# Reshaping an antibody interface against a RelE/StbE toxin

The target is a type II toxin-antitoxin mRNA interferase toxin of the RelE/StbE family, from Pseudobdellovibrionaceae: MWDVFEKKSAVKNIDKLPPSILEKYEFWKSVVQVSGTEGLKAFSGFKDHALKGEWKGFRSSYLNDAFRVIYQIERNEVRIFVIDVNHHDYRRK

The starting binder is an antibody Fv: VH: EVQLVESGGGLIQPGGSLRLSCAASGLPFPFYKFSWVRQAPGKGLEWVSVLDPVNNAYYAGSVKGRFTISRDNSKNTLYLQMNSLRAEDTAVYYCARELRKGLLLVWGQGTTVTVSS VL: DIQMTQSPSSLSASVGDRVTITCRASQSIDKYLNWYQQKPGKAPKLLIYAASKLQSGVPSRFSGSGSGTDFTLTISSLQPEDFATYYCQQGYNSPPITFGPGTKVDIK

Predicted starting complex, target first:
Amino acid sequence: MWDVFEKKSAVKNIDKLPPSILEKYEFWKSVVQVSGTEGLKAFSGFKDHALKGEWKGFRSSYLNDAFRVIYQIERNEVRIFVIDVNHHDYRRK
Amino acid sequence: EVQLVESGGGLIQPGGSLRLSCAASGLPFPFYKFSWVRQAPGKGLEWVSVLDPVNNAYYAGSVKGRFTISRDNSKNTLYLQMNSLRAEDTAVYYCARELRKGLLLVWGQGTTVTVSS
Amino acid sequence: DIQMTQSPSSLSASVGDRVTITCRASQSIDKYLNWYQQKPGKAPKLLIYAASKLQSGVPSRFSGSGSGTDFTLTISSLQPEDFATYYCQQGYNSPPITFGPGTKVDIK
């Protein structure tokens, strides 16, 4: 089992998600809890990948075209950092 | 599309046992949280139980010790084992896909349990 | 457990009427309040989540407001398909979740 921790600001953003996106986030979280981040590879729609530049050390998974999960891995812990709900990440990278 | 179909309802005498099933389709079943909600005839909705993806189970006080929620991931099926049934357990039983903060997004059409002599 | 109440328990209204249903929690639930519509013989359907956010596919005549303990569902212009029972539901410290007793909206 993997522990998933959510930053306080991420909790606020997650609680505001439309239900269709919240369902995808909860699925993402369950995959990580059960199988770790390696489990995300079984689901290509997440397009899980390492971030570069100013976000080096963080990872991103797609929930859809508009929504991303930004997270960091620490000693079998995954911390969720939702930076923006309605923006492409190209403006931050 | 996510679909939930309940079955296993019927007429049973007080003290009897019954197992409800909720067959799920259109989702990767092992990774989903599911709830049972019931509705007595002419009454409101009452939460019964929830099972999370790591198999933590929680129960309403009115059913704790008598009902057991479980799943079989190989069959994409959620179960509610109901023992020591009482007349007040008479209801339509719904399964639902539960999201964060108790949000019940997708519901089945329900199965009817009648407990009477 | 958090207790939920609704008012009125039932009402009769005509097509085109503005309908207001209230829901009260026994303690603050912030904005973690959902509204469901149920027609006879059918499963409930989600209308409003997070107190005020409209579920996809729900007509804009439905709206929700409130936070803390007092919440309102409003139907701005009642339509024939809106005659149903409406339930509020809290999930603040889920589990457990708790439903209000329901409000039946009947045709006049």
């Amino acid at each position: 089992m993997w522990d998933v921790f959510e930053k306080k600001s991420a909790v606020k953003n997650i609680d505001k998600l439309p239900p269709s996106i919240l369902e995808k986030y909860e699925f993402w979280k369950s995959v990580v809890q059960v199988s770790g981040t390696e489990g995300l590879k079984a689901f290509s729609g997440f397009k899980d990948h390492a971030l570069k530049g100013e976000w080096k050390g963080f990872r991103s998974s797609y929930l859809n075209d508009a929504f991303r999960v930004i997270y960091q891995i620490e000693r079998n812990e995954v911390r969720i950092f939702v930076i923006d709900v309605n923006h492409h990440d190209y403006r931050r990278k | 599309e996510v679909q939930l179909v309940e079955s296993g309802g019927g007429l049973i005498q007080p003290g009897g046992s019954l197992r409800l099933s909720c067959a799920a389709s259109g989702l990767p079943f092992p990774f989903y949280k599911f709830s049972w909600v019931r509705q007595a005839p002419g009454k409101g909705l009452e939460w019964v139980s929830v099972l999370d993806p790591v198999n933590n189970a929680y129960y309403a006080g009115s059913v704790k010790g008598r009902f057991t929620i479980s799943r079989d991931n190989s069959k994409n099926t959620l179960y509610l084992q109901m023992n020591s049934l009482r007349a007040e357990d008479t209801a339509v039983y719904y399964c639902a896909r539960e999201l964060r903060k108790g949000l019940l997004l997708v519901w089945g059409q329900g199965t009817t349990v009648t407990v009477s002599s | 457990d958090i207790q939920m109440t609704q008012s009125p328990s039932s009402l009769s209204a005509s097509v085109g009427d503005r309908v207001t249903i209230t829901c009260r929690a026994s303690q603050s639930i912030d904005k973690y309040l959902n509204w469901y519509q149920q027609k006879p013989g059918k499963a409930p359907k989600l209308l409003i989540y997070a107190a005020s956010k409209l579920q996809s596919g729900v007509p804009s005549r439905f709206s929700g407001s409130g936070s803390g303990t007092d919440f309102t569902l409003t139907i701005s212009s009642l339509q024939p398909e809106d005659f149903a029972t409406y339930y509020c539901q809290q999930g603040y410290n889920s589990p457990p979740i708790t439903f209000g007793p329901g409000t039946k909206v009947d045709i006049k």

The site is mostly helical. It runs from Asp15 and Pro19, past Leu22 and the acidic Glu23 and Glu26, to a largely nonpolar patch of Phe27, Ser30, Val31 and Val34. Antibody residues carry H: or L: for the heavy or light chain and are numbered sequentially along each; unprefixed residues belong to the target.

Every structure and binding outcome here comes from prediction, not measurement. Each step is compared with the working design, the best so far.

## Step 1: H:Phe31 to Ile and H:Tyr32 to Phe

In this CDR-H1 double variant, predicted recognition of the target is far poorer. Originally, H:Phe31 lies against Phe27, Ser30, Val31, Val34 and Phe43, and H:Tyr32 also touches Phe27. The variant has no reliable modelled position on the target, so its contacts cannot be read. Both swaps are dropped.

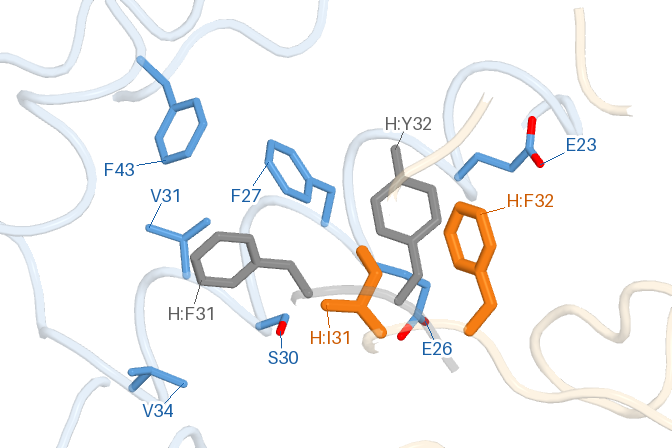
H:Phe31 to Ile and H:Tyr32 to Phe near Phe27, Ser30 and Val31, with old side chains gray, new ones orange and target residues blue. The close-ups each come from a single predicted structure, whose polar contacts are dashed; a bond that most other predictions lack is treated as absent in the text.

## Step 2: H:Phe31 to Val and H:Leu105 to Phe

This variant shows poorer predicted binding and is set aside. The small valine keeps Phe27 and Ser30 but no longer reaches Val31, Val34 or Phe43. In CDR-H3, H:Phe105 adds Ser20 and Glu23 to the leucine's contact with Pro19. Thinner coverage of the nonpolar patch may be the cost, but either swap could contribute.

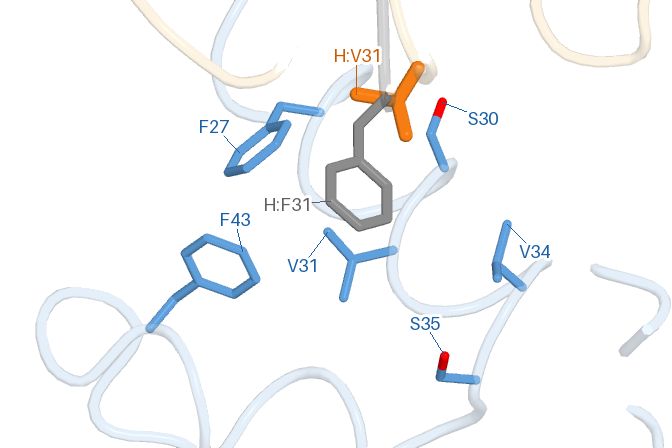
H:Phe31 to Val beside Phe27, Ser30, Val31 and Val34.

## Step 3: H:Leu99 to Asp

Calculations indicate that this CDR-H3 swap strongly disfavors complex formation. The leucine rests against Leu22, Glu23 and Glu26; with aspartate, no dependable arrangement emerges. Replacing a nonpolar side chain with a carboxylate beside these glutamates probably brings both repulsion and lost packing. Leucine stays.

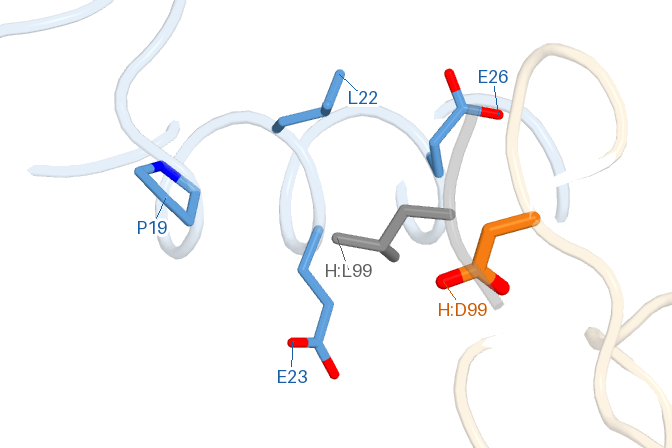
H:Leu99 to Asp near Leu22, Glu23 and Glu26.

## Step 4: H:Arg100 to Ser and L:Tyr49 to Pro

With these swaps, modelled recognition is poorer. H:Arg100, in CDR-H3, forms salt bridges with Glu6 and Asp15 and lies along Ile14 and Leu22, whereas serine offers only a hydrogen bond to Glu26. The framework residue L:Tyr49 covers Pro18 and Pro19, while proline just grazes Pro19. The antibody also shifts on the target. Both swaps remove contacts, so their costs cannot be separated, and neither is kept.

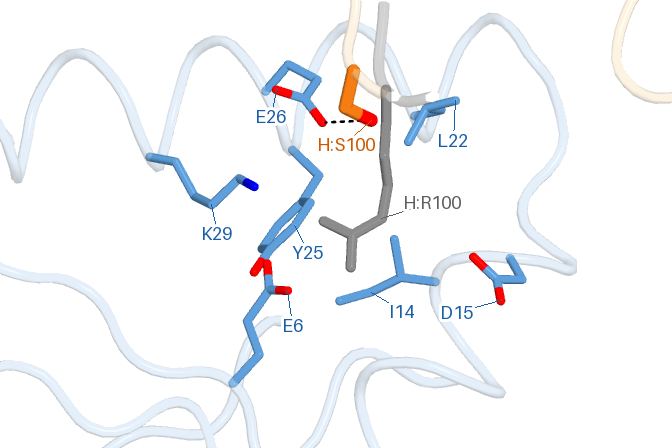
H:Arg100 to Ser among Glu6, Ile14, Asp15, Leu22 and Glu26.

## Step 5: H:Leu105 to Lys

The H:Lys105 variant shows essentially unchanged predicted binding. Lysine trades the Pro19 contact for a salt bridge with Glu23. Meanwhile, H:Leu99 loses Leu22, H:Leu103 loses Pro19 and L:Tyr49 loses Pro18, which may offset the new charge pair and other added packing. The working design stands.

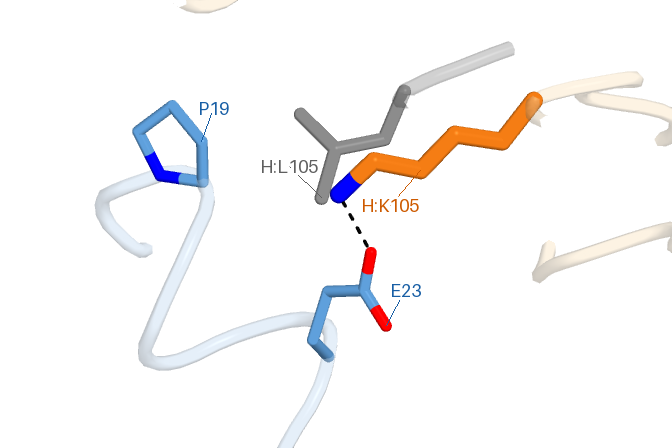
H:Leu105 to Lys beside Pro19 and Glu23.

## Step 6: H:Tyr32 to Phe

Calculations indicate that this swap alone is about neutral toward complex formation, and it is not adopted. Either ring meets Phe27, so the hydroxyl appears dispensable. This points to H:Phe31 to Ile, alone or in combination, as the likely trouble in step 1.

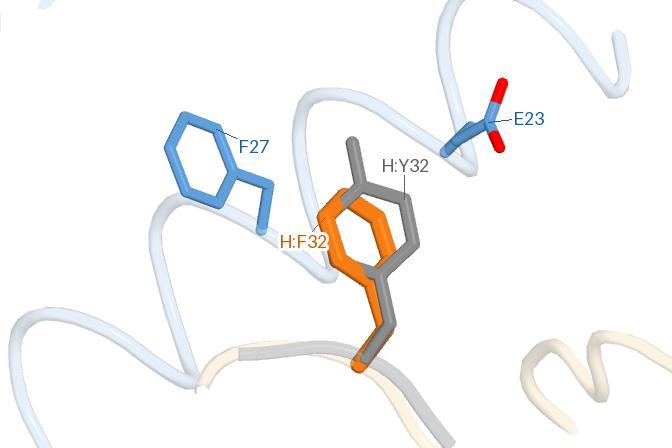
H:Tyr32 to Phe near Glu23 and Phe27.

## Step 7: H:Phe31 to Met

In the H:Met31 variant, predicted recognition is poorer. Methionine retains Phe27, Ser30 and Val31, along with the backbone hydrogen bond to Ser30, but gives up Val34 and Phe43. Taken with the isoleucine and valine variants, this suggests that the patch suits a broad aromatic ring better than an aliphatic side chain. Phenylalanine remains.

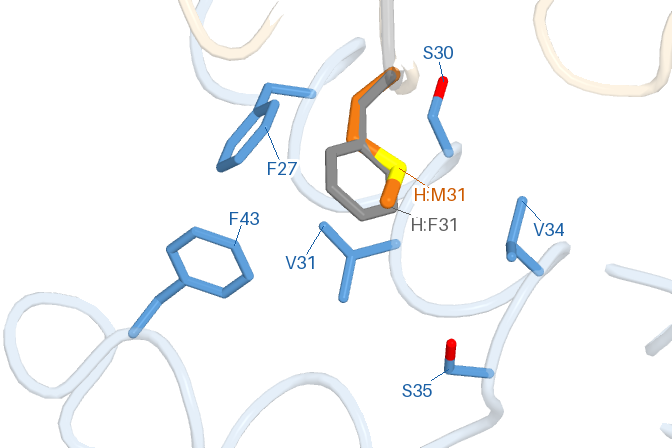
H:Phe31 to Met against Phe27, Ser30, Val31, Val34 and Phe43.

## Step 8: H:Arg97 to Gly

This CDR-H3 variant shows about the same computed binding. The arginine's salt bridge with Glu23 disappears, and glycine makes no lasting contact. H:Tyr32 leaves Phe27 and hydrogen bonds to Glu23, perhaps compensating. The salt bridge seems replaceable, though the working design keeps it.

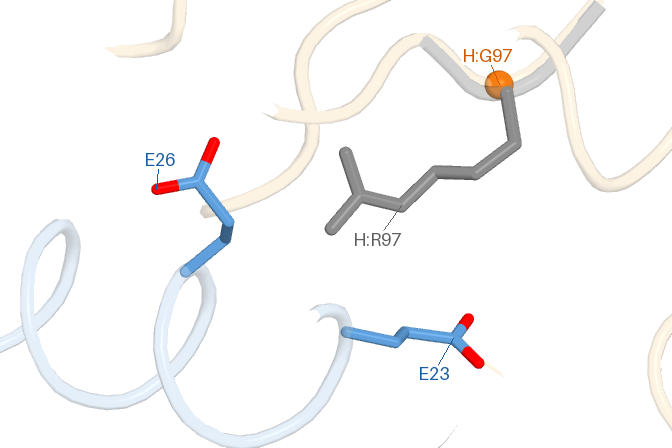
H:Arg97 to Gly near Glu23 and Glu26.

## Step 9: H:Leu105 to Asp

Calculations indicate that this swap strongly favors complex formation, and the variant becomes the working design. Yet aspartate gives up Pro19 and makes no persistent target contact. Elsewhere, H:Tyr32 gains a hydrogen bond to the Glu23 backbone and H:Val54 reaches Val34. H:Arg100 packs against Glu26 but loses its backbone bond there, its Asp15 salt bridge and its Leu22 contact. These mixed changes do not explain so large a gain; an indirect effect on the loop is possible.

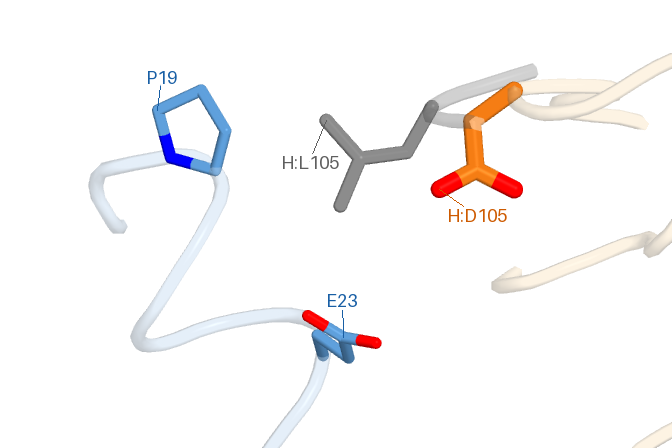
H:Leu105 to Asp near Pro19 and Glu23.

## Step 10: H:Leu99 to Phe

In the H:Phe99 variant, modelled recognition is far poorer. Leucine now touches Leu22 and Glu23, whereas the ring meets Glu23 and Glu26. H:Tyr32 and L:Tyr49 lose hydrogen bonds to the target backbone, and H:Asp105 comes close to the like-charged Glu23. The ring may be too bulky for this position, and it is rejected.

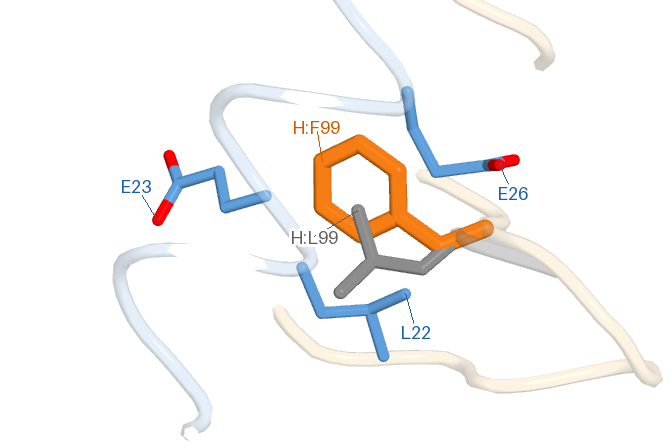
H:Leu99 to Phe beside Leu22, Glu23 and Glu26.

## Step 11: H:Pro53 to Val

This CDR-H2 variant shows little change in predicted binding. Proline touches Ser30, while valine sits further along the helix at Gln33 and Val34. Neighboring H:Val54 loses Val34, so packing seems mainly redistributed. A new salt bridge from L:Lys31 to Asp15 brings no evident net gain, and the working design is unchanged.

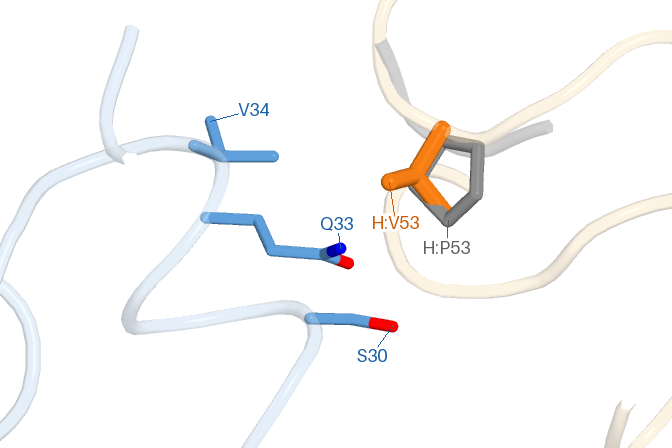
H:Pro53 to Val near Ser30, Gln33 and Val34.

## Step 12: L:Ser56 to Asn

Calculations indicate that this CDR-L2 swap is roughly neutral toward complex formation. Serine only brushes Pro19, and the larger asparagine settles against it. A polar amide presumably gains little from a proline ring. Serine is retained.

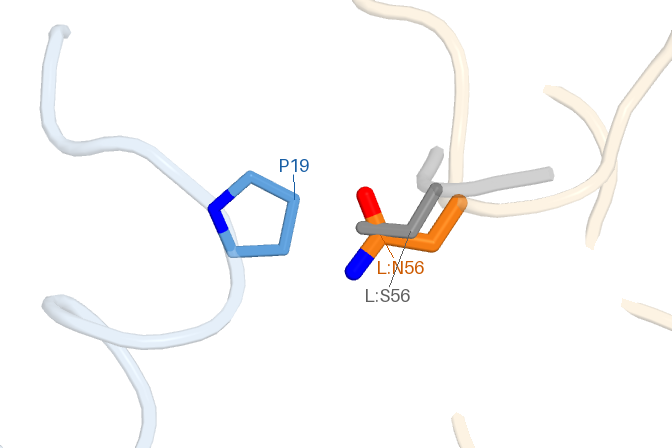
L:Ser56 to Asn beside Pro19.

## Step 13: H:Tyr32 to Met

In the H:Met32 variant, predicted recognition is essentially intact. Methionine lacks the tyrosine's hydrogen bond to the Glu23 backbone and scarcely reaches Phe27. As in step 6, the position appears tolerant, unlike its neighbor H:Phe31. The swap is not carried forward.

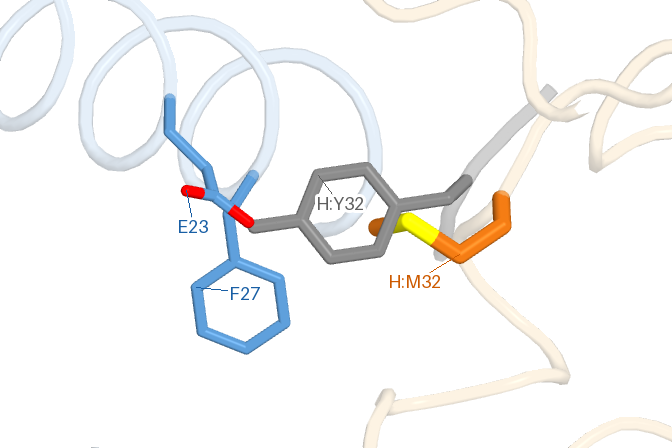
H:Tyr32 to Met near Glu23 and Phe27.

## Step 14: H:Pro53 to Val and H:Leu103 to Ile

This double variant shows better predicted binding and becomes the working design. H:Val53 now keeps Ser30 while adding Gln33 and Val34. In CDR-H3, H:Ile103 only skims Leu22, as the leucine did. H:Arg100 regains Leu22 and its backbone hydrogen bond with Glu26, though H:Phe31 loses Phe43. Valine alone was neutral, so isoleucine seems to contribute, perhaps by adjusting the loop, but it is never tested without valine.

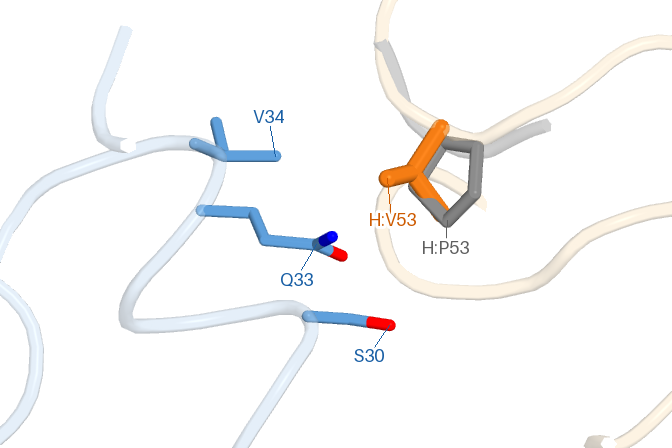
H:Pro53 to Val against Ser30, Gln33 and Val34.

## Step 15: H:Leu99 to Phe

Calculations indicate that this swap strongly disfavors complex formation in the updated design too. Here leucine touches Glu23 and Glu26, and phenylalanine touches Leu22 and Glu23. H:Tyr32 loses its hydrogen bond to Glu23, and H:Arg100 its backbone bond with Glu26. Since the ring fares badly whether or not it reaches Leu22, disturbance of its neighbors is the likelier cause. Leucine stays.

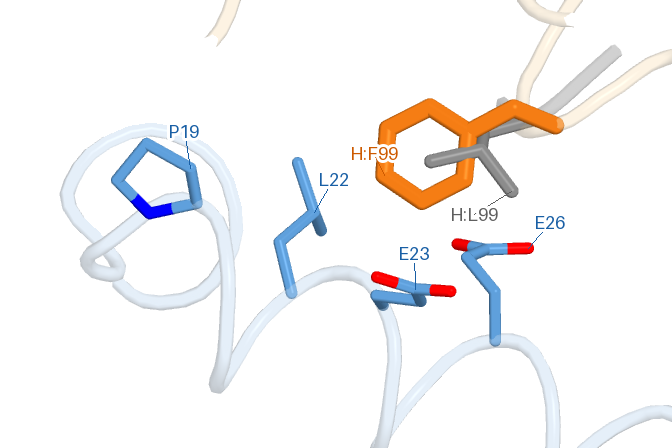
H:Leu99 to Phe among Pro19, Leu22, Glu23 and Glu26.

## Step 16: L:Lys53 to Ile

In this CDR-L2 variant, predicted recognition is better, and the swap is kept. The lysine lies against Lys16 and hydrogen bonds to its backbone. Isoleucine gives up that bond but preserves the packing, while H:Leu99 moves from Glu23 to Leu22. Removing a positive charge beside Lys16, while still covering its hydrocarbon stem, plausibly accounts for the gain.

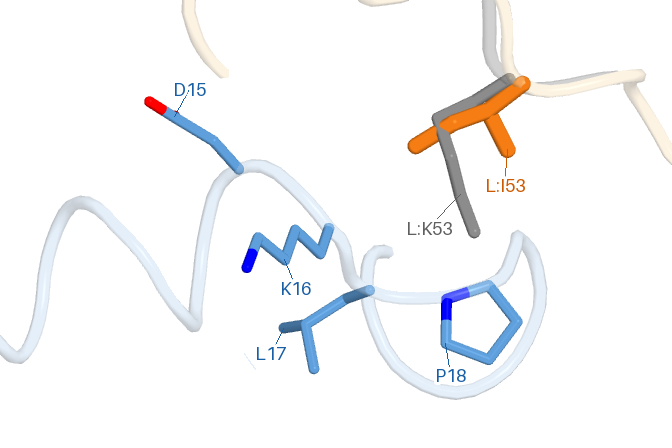
L:Lys53 to Ile near Asp15, Lys16 and Leu17.

## What the target wants

The best design overall carries H:Pro53 to Val, H:Leu103 to Ile, H:Leu105 to Asp and L:Lys53 to Ile. Its interface is modelled with confidence, and its predicted binding is far better than at the start.

Its sequence is: VH: EVQLVESGGGLIQPGGSLRLSCAASGLPFPFYKFSWVRQAPGKGLEWVSVLDVVNNAYYAGSVKGRFTISRDNSKNTLYLQMNSLRAEDTAVYYCARELRKGILDVWGQGTTVTVSS VL: DIQMTQSPSSLSASVGDRVTITCRASQSIDKYLNWYQQKPGKAPKLLIYAASILQSGVPSRFSGSGSGTDFTLTISSLQPEDFATYYCQQGYNSPPITFGPGTKVDIK

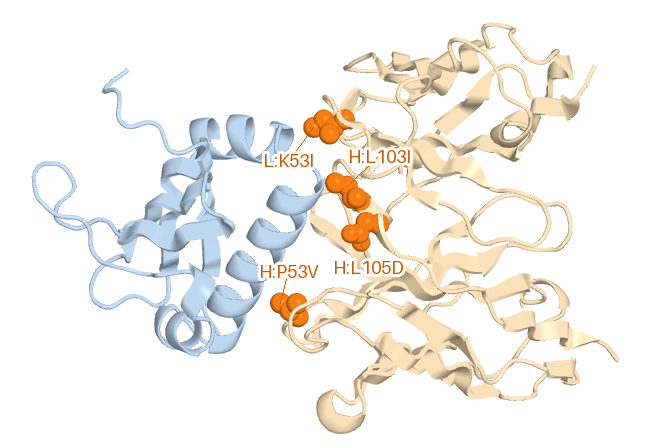
The whole final complex, with the target pale blue, the binder pale orange and the side chains that differ from the start as orange spheres.

The predictions favor an aromatic H:Phe31 across Phe27, Ser30, Val31 and Val34, and a medium-sized, nonpolar H:Leu99 at Leu22 and Glu26. They also support keeping the long, positive H:Arg100 for Glu6 and Asp15 and the L:Tyr49 ring over Pro19, although these were only changed together.

Around that core, the models prefer a nonpolar L:Ile53 beside Lys16, the pairing of H:Val53 with H:Ile103, and H:Asp105, whose large benefit comes without direct contact. H:Tyr32, H:Arg97 and L:Ser56 tolerate the substitutions tried.

The predictions argue against aliphatic replacements for H:Phe31 and against either an acid or a bulky ring in place of H:Leu99. They also give no reason to chase charge pairs with Glu23, since neither adding nor removing one appreciably changes computed binding.